The target is the divalent-cation tolerance protein CutA, from an Acidobacteriota bacterium. The site is a largely acidic stretch of helix, together with the end of a neighboring helix and the loop that follows it.

Target sequence: MTDNASDKKIVFTTSGTKEEAEDIAWALVERKLAACVNIVALTSIFRWKNEIESSPEFLLIIKTTAAAFERVRDAIKELNSYEMPECIQLPIEAGSEVYLKWIAESVE

The starting design is an 81-residue minibinder that meets the site with its first and third helices.

Starting sequence: SEELRKKIKRLILRTEIFIRRVEERLAKGEGEAELRELLAQLRHILALLQRMEEEGASEEEFQQAFRMRRQVRRQFEEIRQ

This is the structural model for those sequences.
């Protein structure tokens, strides 16, 4: 069992604009709630009120720790313009030891 | 409206974040004159938003502040490090 990976997490959230995504990402790193945030332009396809909709959005891939998750979630709620923003946590099953240590050292 | 008030509060917070981002880059000493001008514009936008929060605003006034901030961000991204 890799012990260094068990407390590192990836968190996903989405934002409707690049500007908002960048503000959220900057705040998370500045507050030491994330080691890194990738921002990826994408298209979301989803059902809403009995219609399938397509919308351009921005995915934030947040590298953080399990201990920081609730603070990450709260920052997203504060800053994301969506009323109920996506905020899901995924485990990291394995990673290079150096990279996983860097996540831990960057997050408080 | 309640929805507009939430939008104004959120943009205040995001503008404060952006101001700190500009200040950190300014501290590195690159693009100083351009960054100082952008910082002044952001502080003006922040003051407008704060007044809107206290006194109320129309959706049109909010959208104008939003567009001003977007223009500052475009200019910020054009400044070389």
């Amino acid at each position: 069992m890799t012990d260094n990976a068990s407390d590192k997490k990836i968190v996903f959230t989405t934002s409707g604009t690049k500007e908002e995504a960048e503000d959220i990402a900057w705040a998370l790193v500045e507050r030491k709630l994330a080691a890194c945030v990738n921002i990826v332009a994408l298209t979301s396809i989803f059902r809403w009120k009995n219609e399938i909709e397509s919308s351009p959005e921005f995915l934030l891939i947040i590298k953080t720790t399990a201990a920081a998750f609730e603070r990450v979630r709260d920052a997203i709620k504060e800053l994301n313009s969506y009323e109920m923003p996506e905020c899901i946590q995924l485990p990291i099953e394995a990673g290079s030891e150096v990279y996983l240590k860097w996540i831990a050292e960057s997050v408080e | 409206s309640e929805e507009l008030r939430k939008k104004i509060k959120r943009l205040i917070l995001r503008t404060e974040i952006f101001i700190r981002r500009v200040e950190e880059r300014l501290a590195k000493g690159e693009g100083e004159a351009e960054l100082r001008e952008l910082l002044a514009q952001l502080r003006h936008i922040l003051a407008l938003l704060q007044r809107m929060e206290e006194e109320g605003a129309s959706e049109e006034e909010f959208q104008q502040a939003f567009r001003m901030r977007r223009q500052v961000r475009r200019q910020f991204e054009e400044i070389r490090q």

All structures and binding effects here are predicted by computer, and none is measured in a lab. Each step makes a substitution in the template, the best design so far, and is judged against it.

## Step 1: R10Y

R10Y is predicted to be very damaging. The arginine, on the binder's first helix, lies against target L79, N80 and S81. With tyrosine, the binder docks differently, and the ring meets target F46, S55, E57 and Y82 instead. A rigid aromatic side chain may fit the original spot poorly.

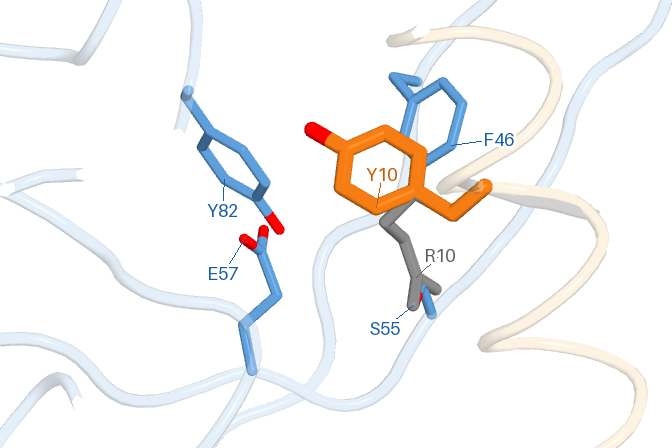
R10Y with target F46, S55, E57 and Y82, the old binder laid onto the new pose (old side chain gray, new one orange, target residues blue). Only one of the repeated predictions is pictured each time, with dashes for its possible hydrogen bonds; the discussion ignores those that don't recur across predictions.

## Step 2: R10Q

With R10Q, the design is predicted to bind more weakly. Glutamine hydrogen bonds to the backbone of target E78 and N80, but gives up arginine's packing along L79 to S81. That packing, or the positive charge, seems to be worth more, and R10 stays.

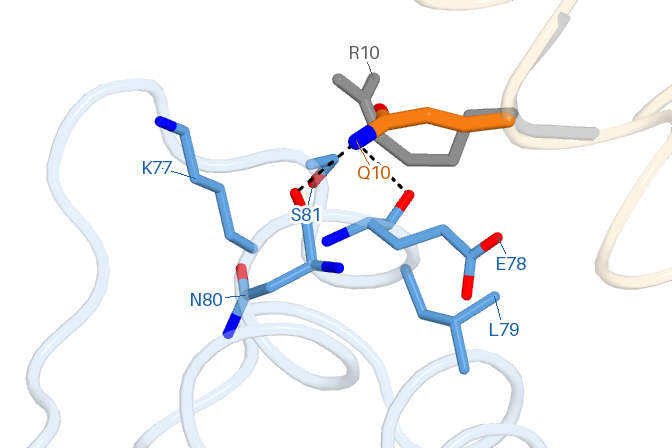
R10Q with target residues K77 through S81.

## Step 3: R20Q

R20Q makes the design far less likely to bind, by the model. Binder R20, further along the first helix, rests against target E30 and forms a salt bridge with it. Neutral glutamine cannot make that bridge, and the variant has no reliable placement on the target.

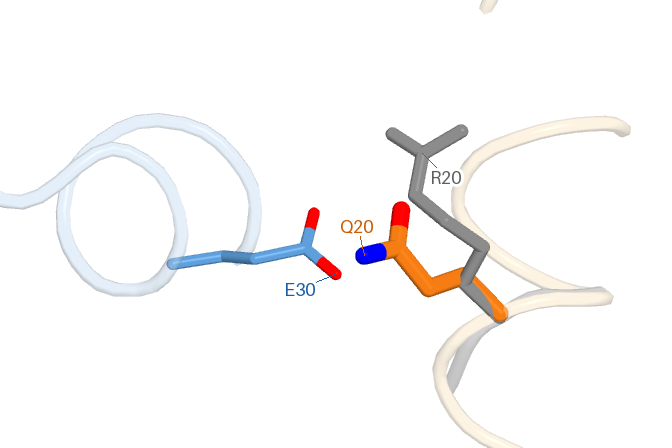
R20Q near target E30, with the variant laid onto the template's pose.

## Step 4: R21L

The model predicts much weaker binding for R21L. Binder R21 pairs its charge with target E22 and leans on the ring of W26. Leucine could suit a tryptophan but offers a glutamate no partner. The model cannot dock this variant with confidence, so its contacts are unknown.

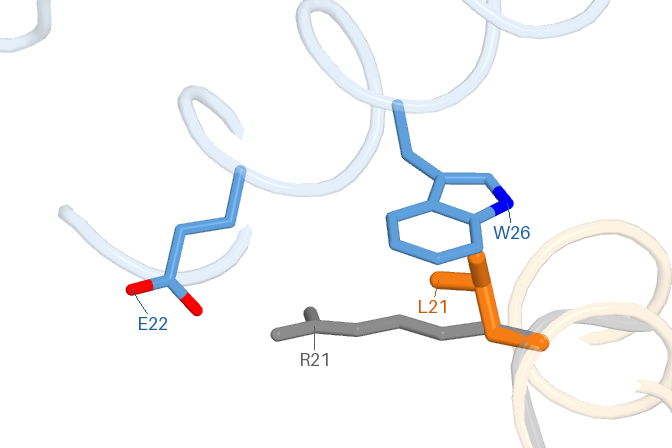
R21L near target E22 and W26, with the variant laid onto the template's pose.

## Step 5: R69K

R69K is predicted to be advantageous and enters the template. On the binder's third helix, lysine keeps the salt bridge that arginine makes with target D23. Its slimmer, more compact charged tip may fit better, though the unchanged contact does not explain the gain.

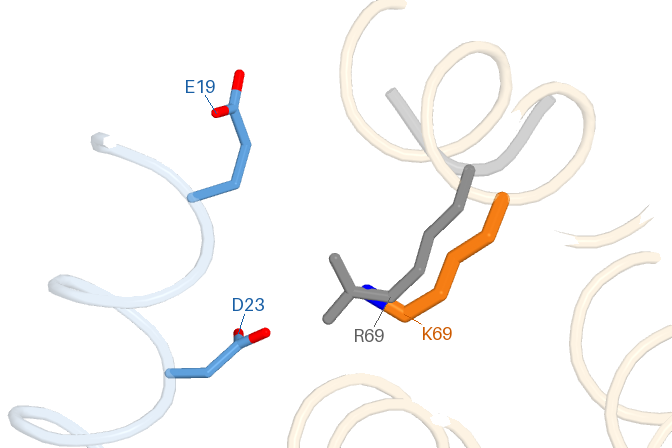
R69K with target E19 and D23.

## Step 6: R14L

Predicted binding weakens sharply with R14L. Binder R14, on the first helix, lies against target E20 and D23 and forms a salt bridge with D23. Leucine touches D23 and L79, and binder I17 gains contact with D23. The likely cost is covering an acidic residue with hydrocarbon while removing its charged partner.

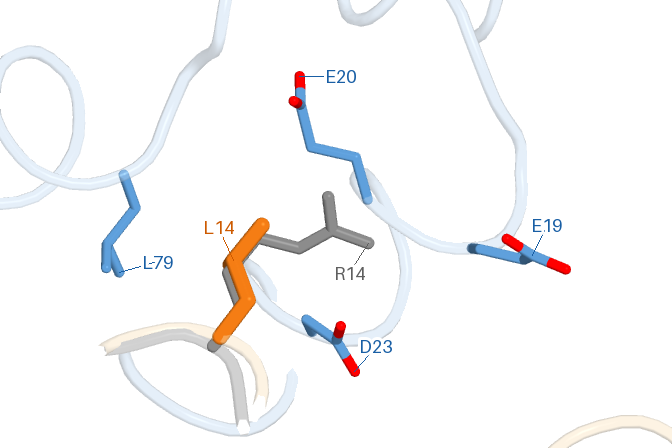
R14L with target E19, E20, D23 and L79.

## Step 7: R73Y

The R73Y variant is predicted to bind more tightly and becomes the template. On the third helix, arginine sits against target E19 and forms salt bridges with E22 and D23. Tyrosine gives up those bridges, lies across E19 and E22, and hydrogen bonds to E22.

Other binder residues gain contacts too: I17 meets target D23, while K69 and E77 form salt bridges with target E19 and K18, respectively. The benefit may come from both the ring's fit and these shifts around it.

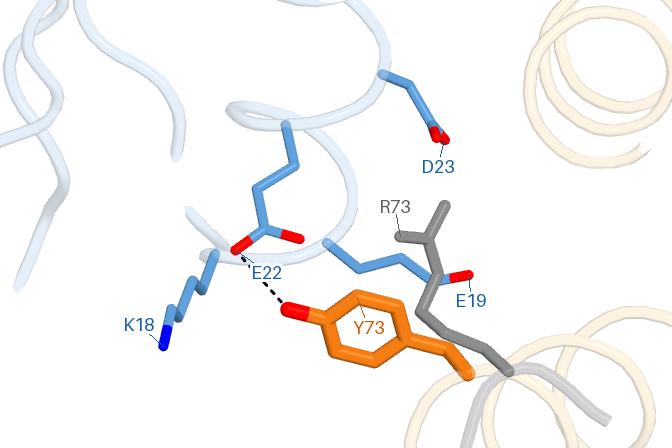
R73Y with target K18, E19, E22 and D23.

## Step 8: E77D

E77D is predicted to be tolerated, with no real gain, so the template keeps glutamate. Binder E77 forms a salt bridge with target K18 but also sits near the like charge of E22. The shorter aspartate only grazes K18 and no longer crowds E22, while binder R80 picks up a bridge to E22. These effects may cancel.

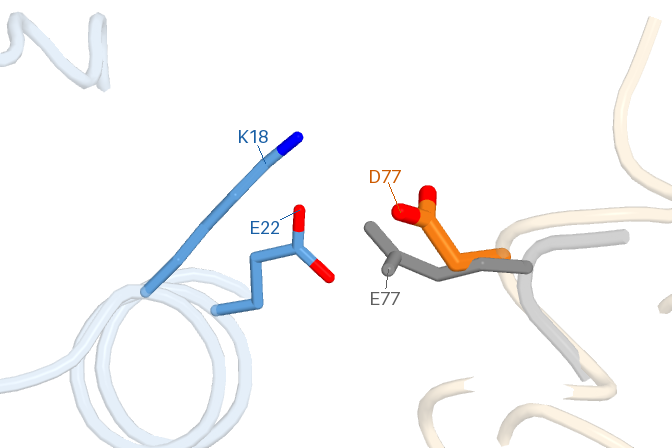
E77D with target K18 and E22.

## Step 9: F18A

By the model, F18A is less likely to bind. Binder F18, on the first helix, only brushes target D23, and alanine makes no lasting contact. Binder R14 and R21 gain salt bridges to target E19 and D23, respectively, so the contacts do not account for the loss. The ring may help hold its neighbors in place.

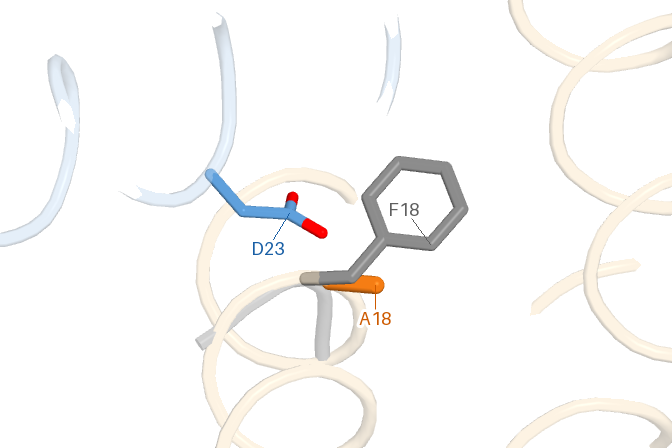
F18A near target D23.

## Step 10: R20H

R20H is predicted to weaken binding. Histidine hydrogen bonds to target E30, replacing arginine's packing and salt bridge. It is shorter and usually uncharged, so this result, like that of glutamine, suggests that E30 favors a long, positive partner.

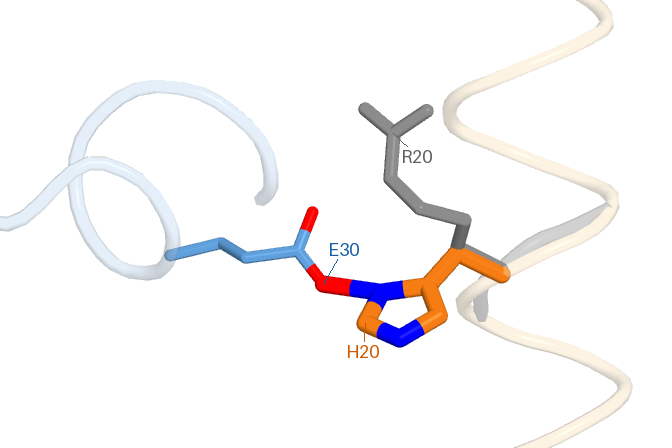
R20H with target E30.

## Step 11: Y73E

The model finds Y73E severely damaging and gives it no dependable pose. The substitution removes the ring that covers target E19 and E22, along with its hydrogen bond to E22. It also puts a negative charge where it would face those glutamates, making repulsion a likely cause.

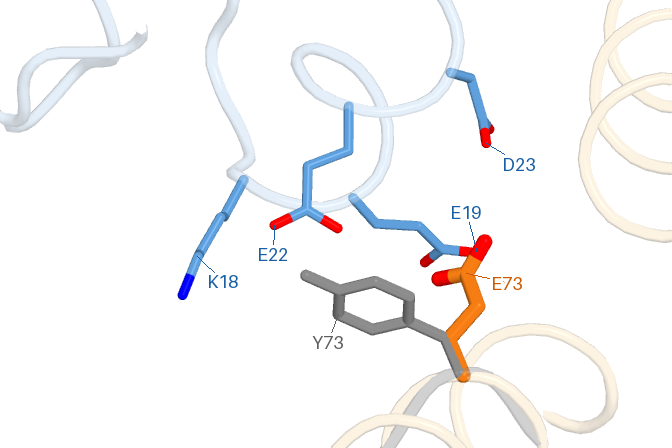
Y73E near target K18, E19, E22 and D23, with the variant laid onto the template's pose.

## Step 12: E24M

Predicted binding is essentially unchanged by E24M, and the substitution is not kept. Glutamate and methionine both rest against target W26 from this position on the first helix. The contact seems to need only some side-chain length, since a more hydrophobic residue adds nothing.

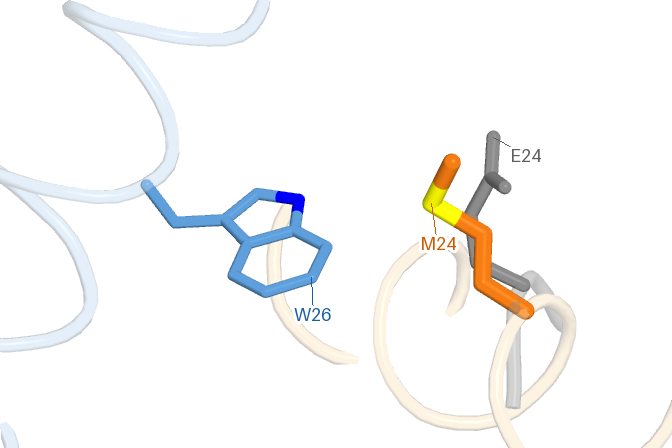
E24M with target W26.

## Step 13: R14Q

R14Q leaves the design less likely to bind, by the model. In the current template, R14 forms salt bridges with target E20 and D23. Glutamine still touches D23 and hydrogen bonds to the backbone of L79, while binder R21 settles against target E22. As with leucine, new contacts apparently cannot replace the positive charge.

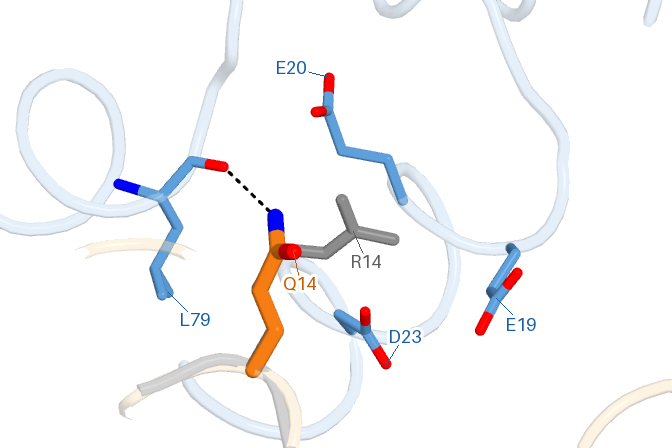
R14Q with target E19, E20, D23 and L79.

## Step 14: F18L

F18L is predicted to be damaging. Leucine loses the binder phenylalanine's faint touch on target D23, although binder K69 gains packing against target E19. Again the contacts explain little. Since neither alanine nor leucine matches phenylalanine, the ring's size or shape may matter within the binder.

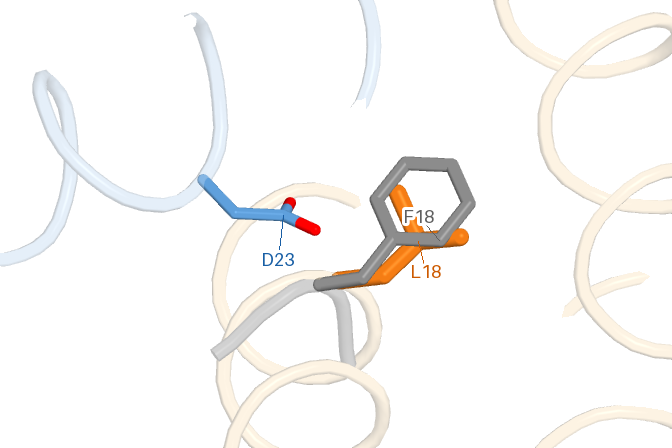
F18L near target D23.

## Step 15: R74E

With R74E, the design is more likely to bind, by the model, and the substitution joins the template. Neither residue at this third-helix position makes steady contact with the target, so the interface offers no explanation. One possibility is that glutamate eases repulsion among the binder's own positive residues.

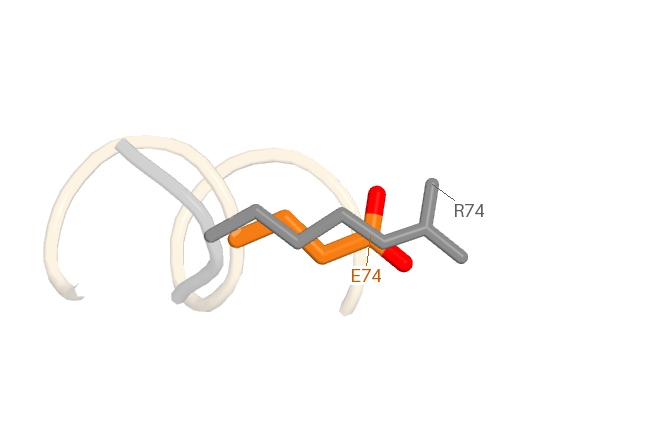
R74E, with no target residue close enough to be drawn.

## Step 16: R21P

R21P is predicted to bind more weakly. Proline still touches target W26 but loses arginine's packing and salt bridge with E22. Binder R20 now also meets W26, and binder R80 bridges to E22. The lost charge is a plausible cause, as with leucine, and proline also tends to distort helices.

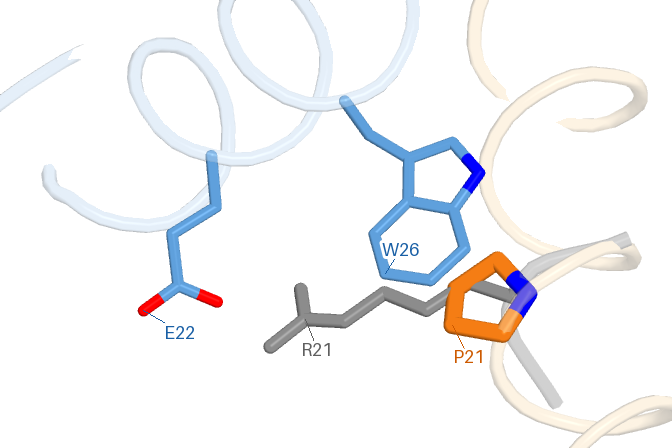
R21P with target E22 and W26.

## What the target wants

The best design carries R69K+R73Y+R74E, all on the third helix. It has a confidently modelled interface and is far more likely to bind than the starting design, by the model.

Final sequence: SEELRKKIKRLILRTEIFIRRVEERLAKGEGEAELRELLAQLRHILALLQRMEEEGASEEEFQQAFRMKRQVYEQFEEIRQ

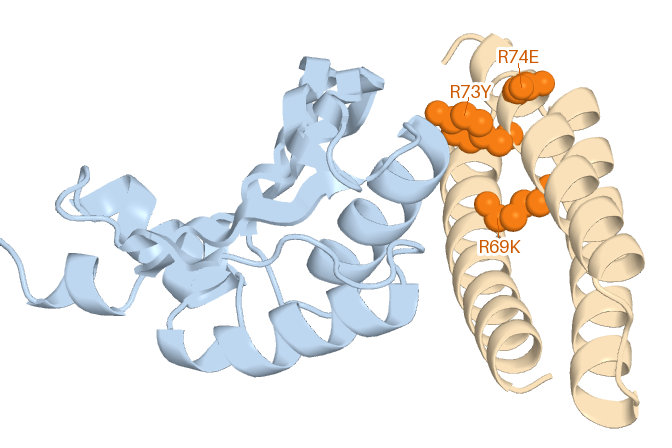
The whole final complex, with the target pale blue, the binder pale orange and the side chains that differ from the start as orange spheres.

The predictions favor arginines along the binder's first helix: R14 for target E20 and D23, R20 for E30, R21 for E22 and W26, and R10 against L79 and S81. Every replacement tried at these positions weakens predicted binding, even when it makes new hydrogen bonds. Among them, binder L13 lies against target E78 and L79, and I17 against D23, W26, A27 and L79. These hydrophobic residues look central, though neither is varied here.

On the binder's third helix, the model prefers lysine at 69, pairing with target E19 and D23, and tyrosine at 73, covering E19 and E22. It also favors binder F18 and E74, for reasons the contacts do not reveal. Binder positions 24 and 77 are more forgiving, accepting methionine and aspartate, respectively.

The predictions argue against neutralizing the first helix's interface arginines, shrinking the binder's F18, or placing an acid at position 73, where it would face the target's own.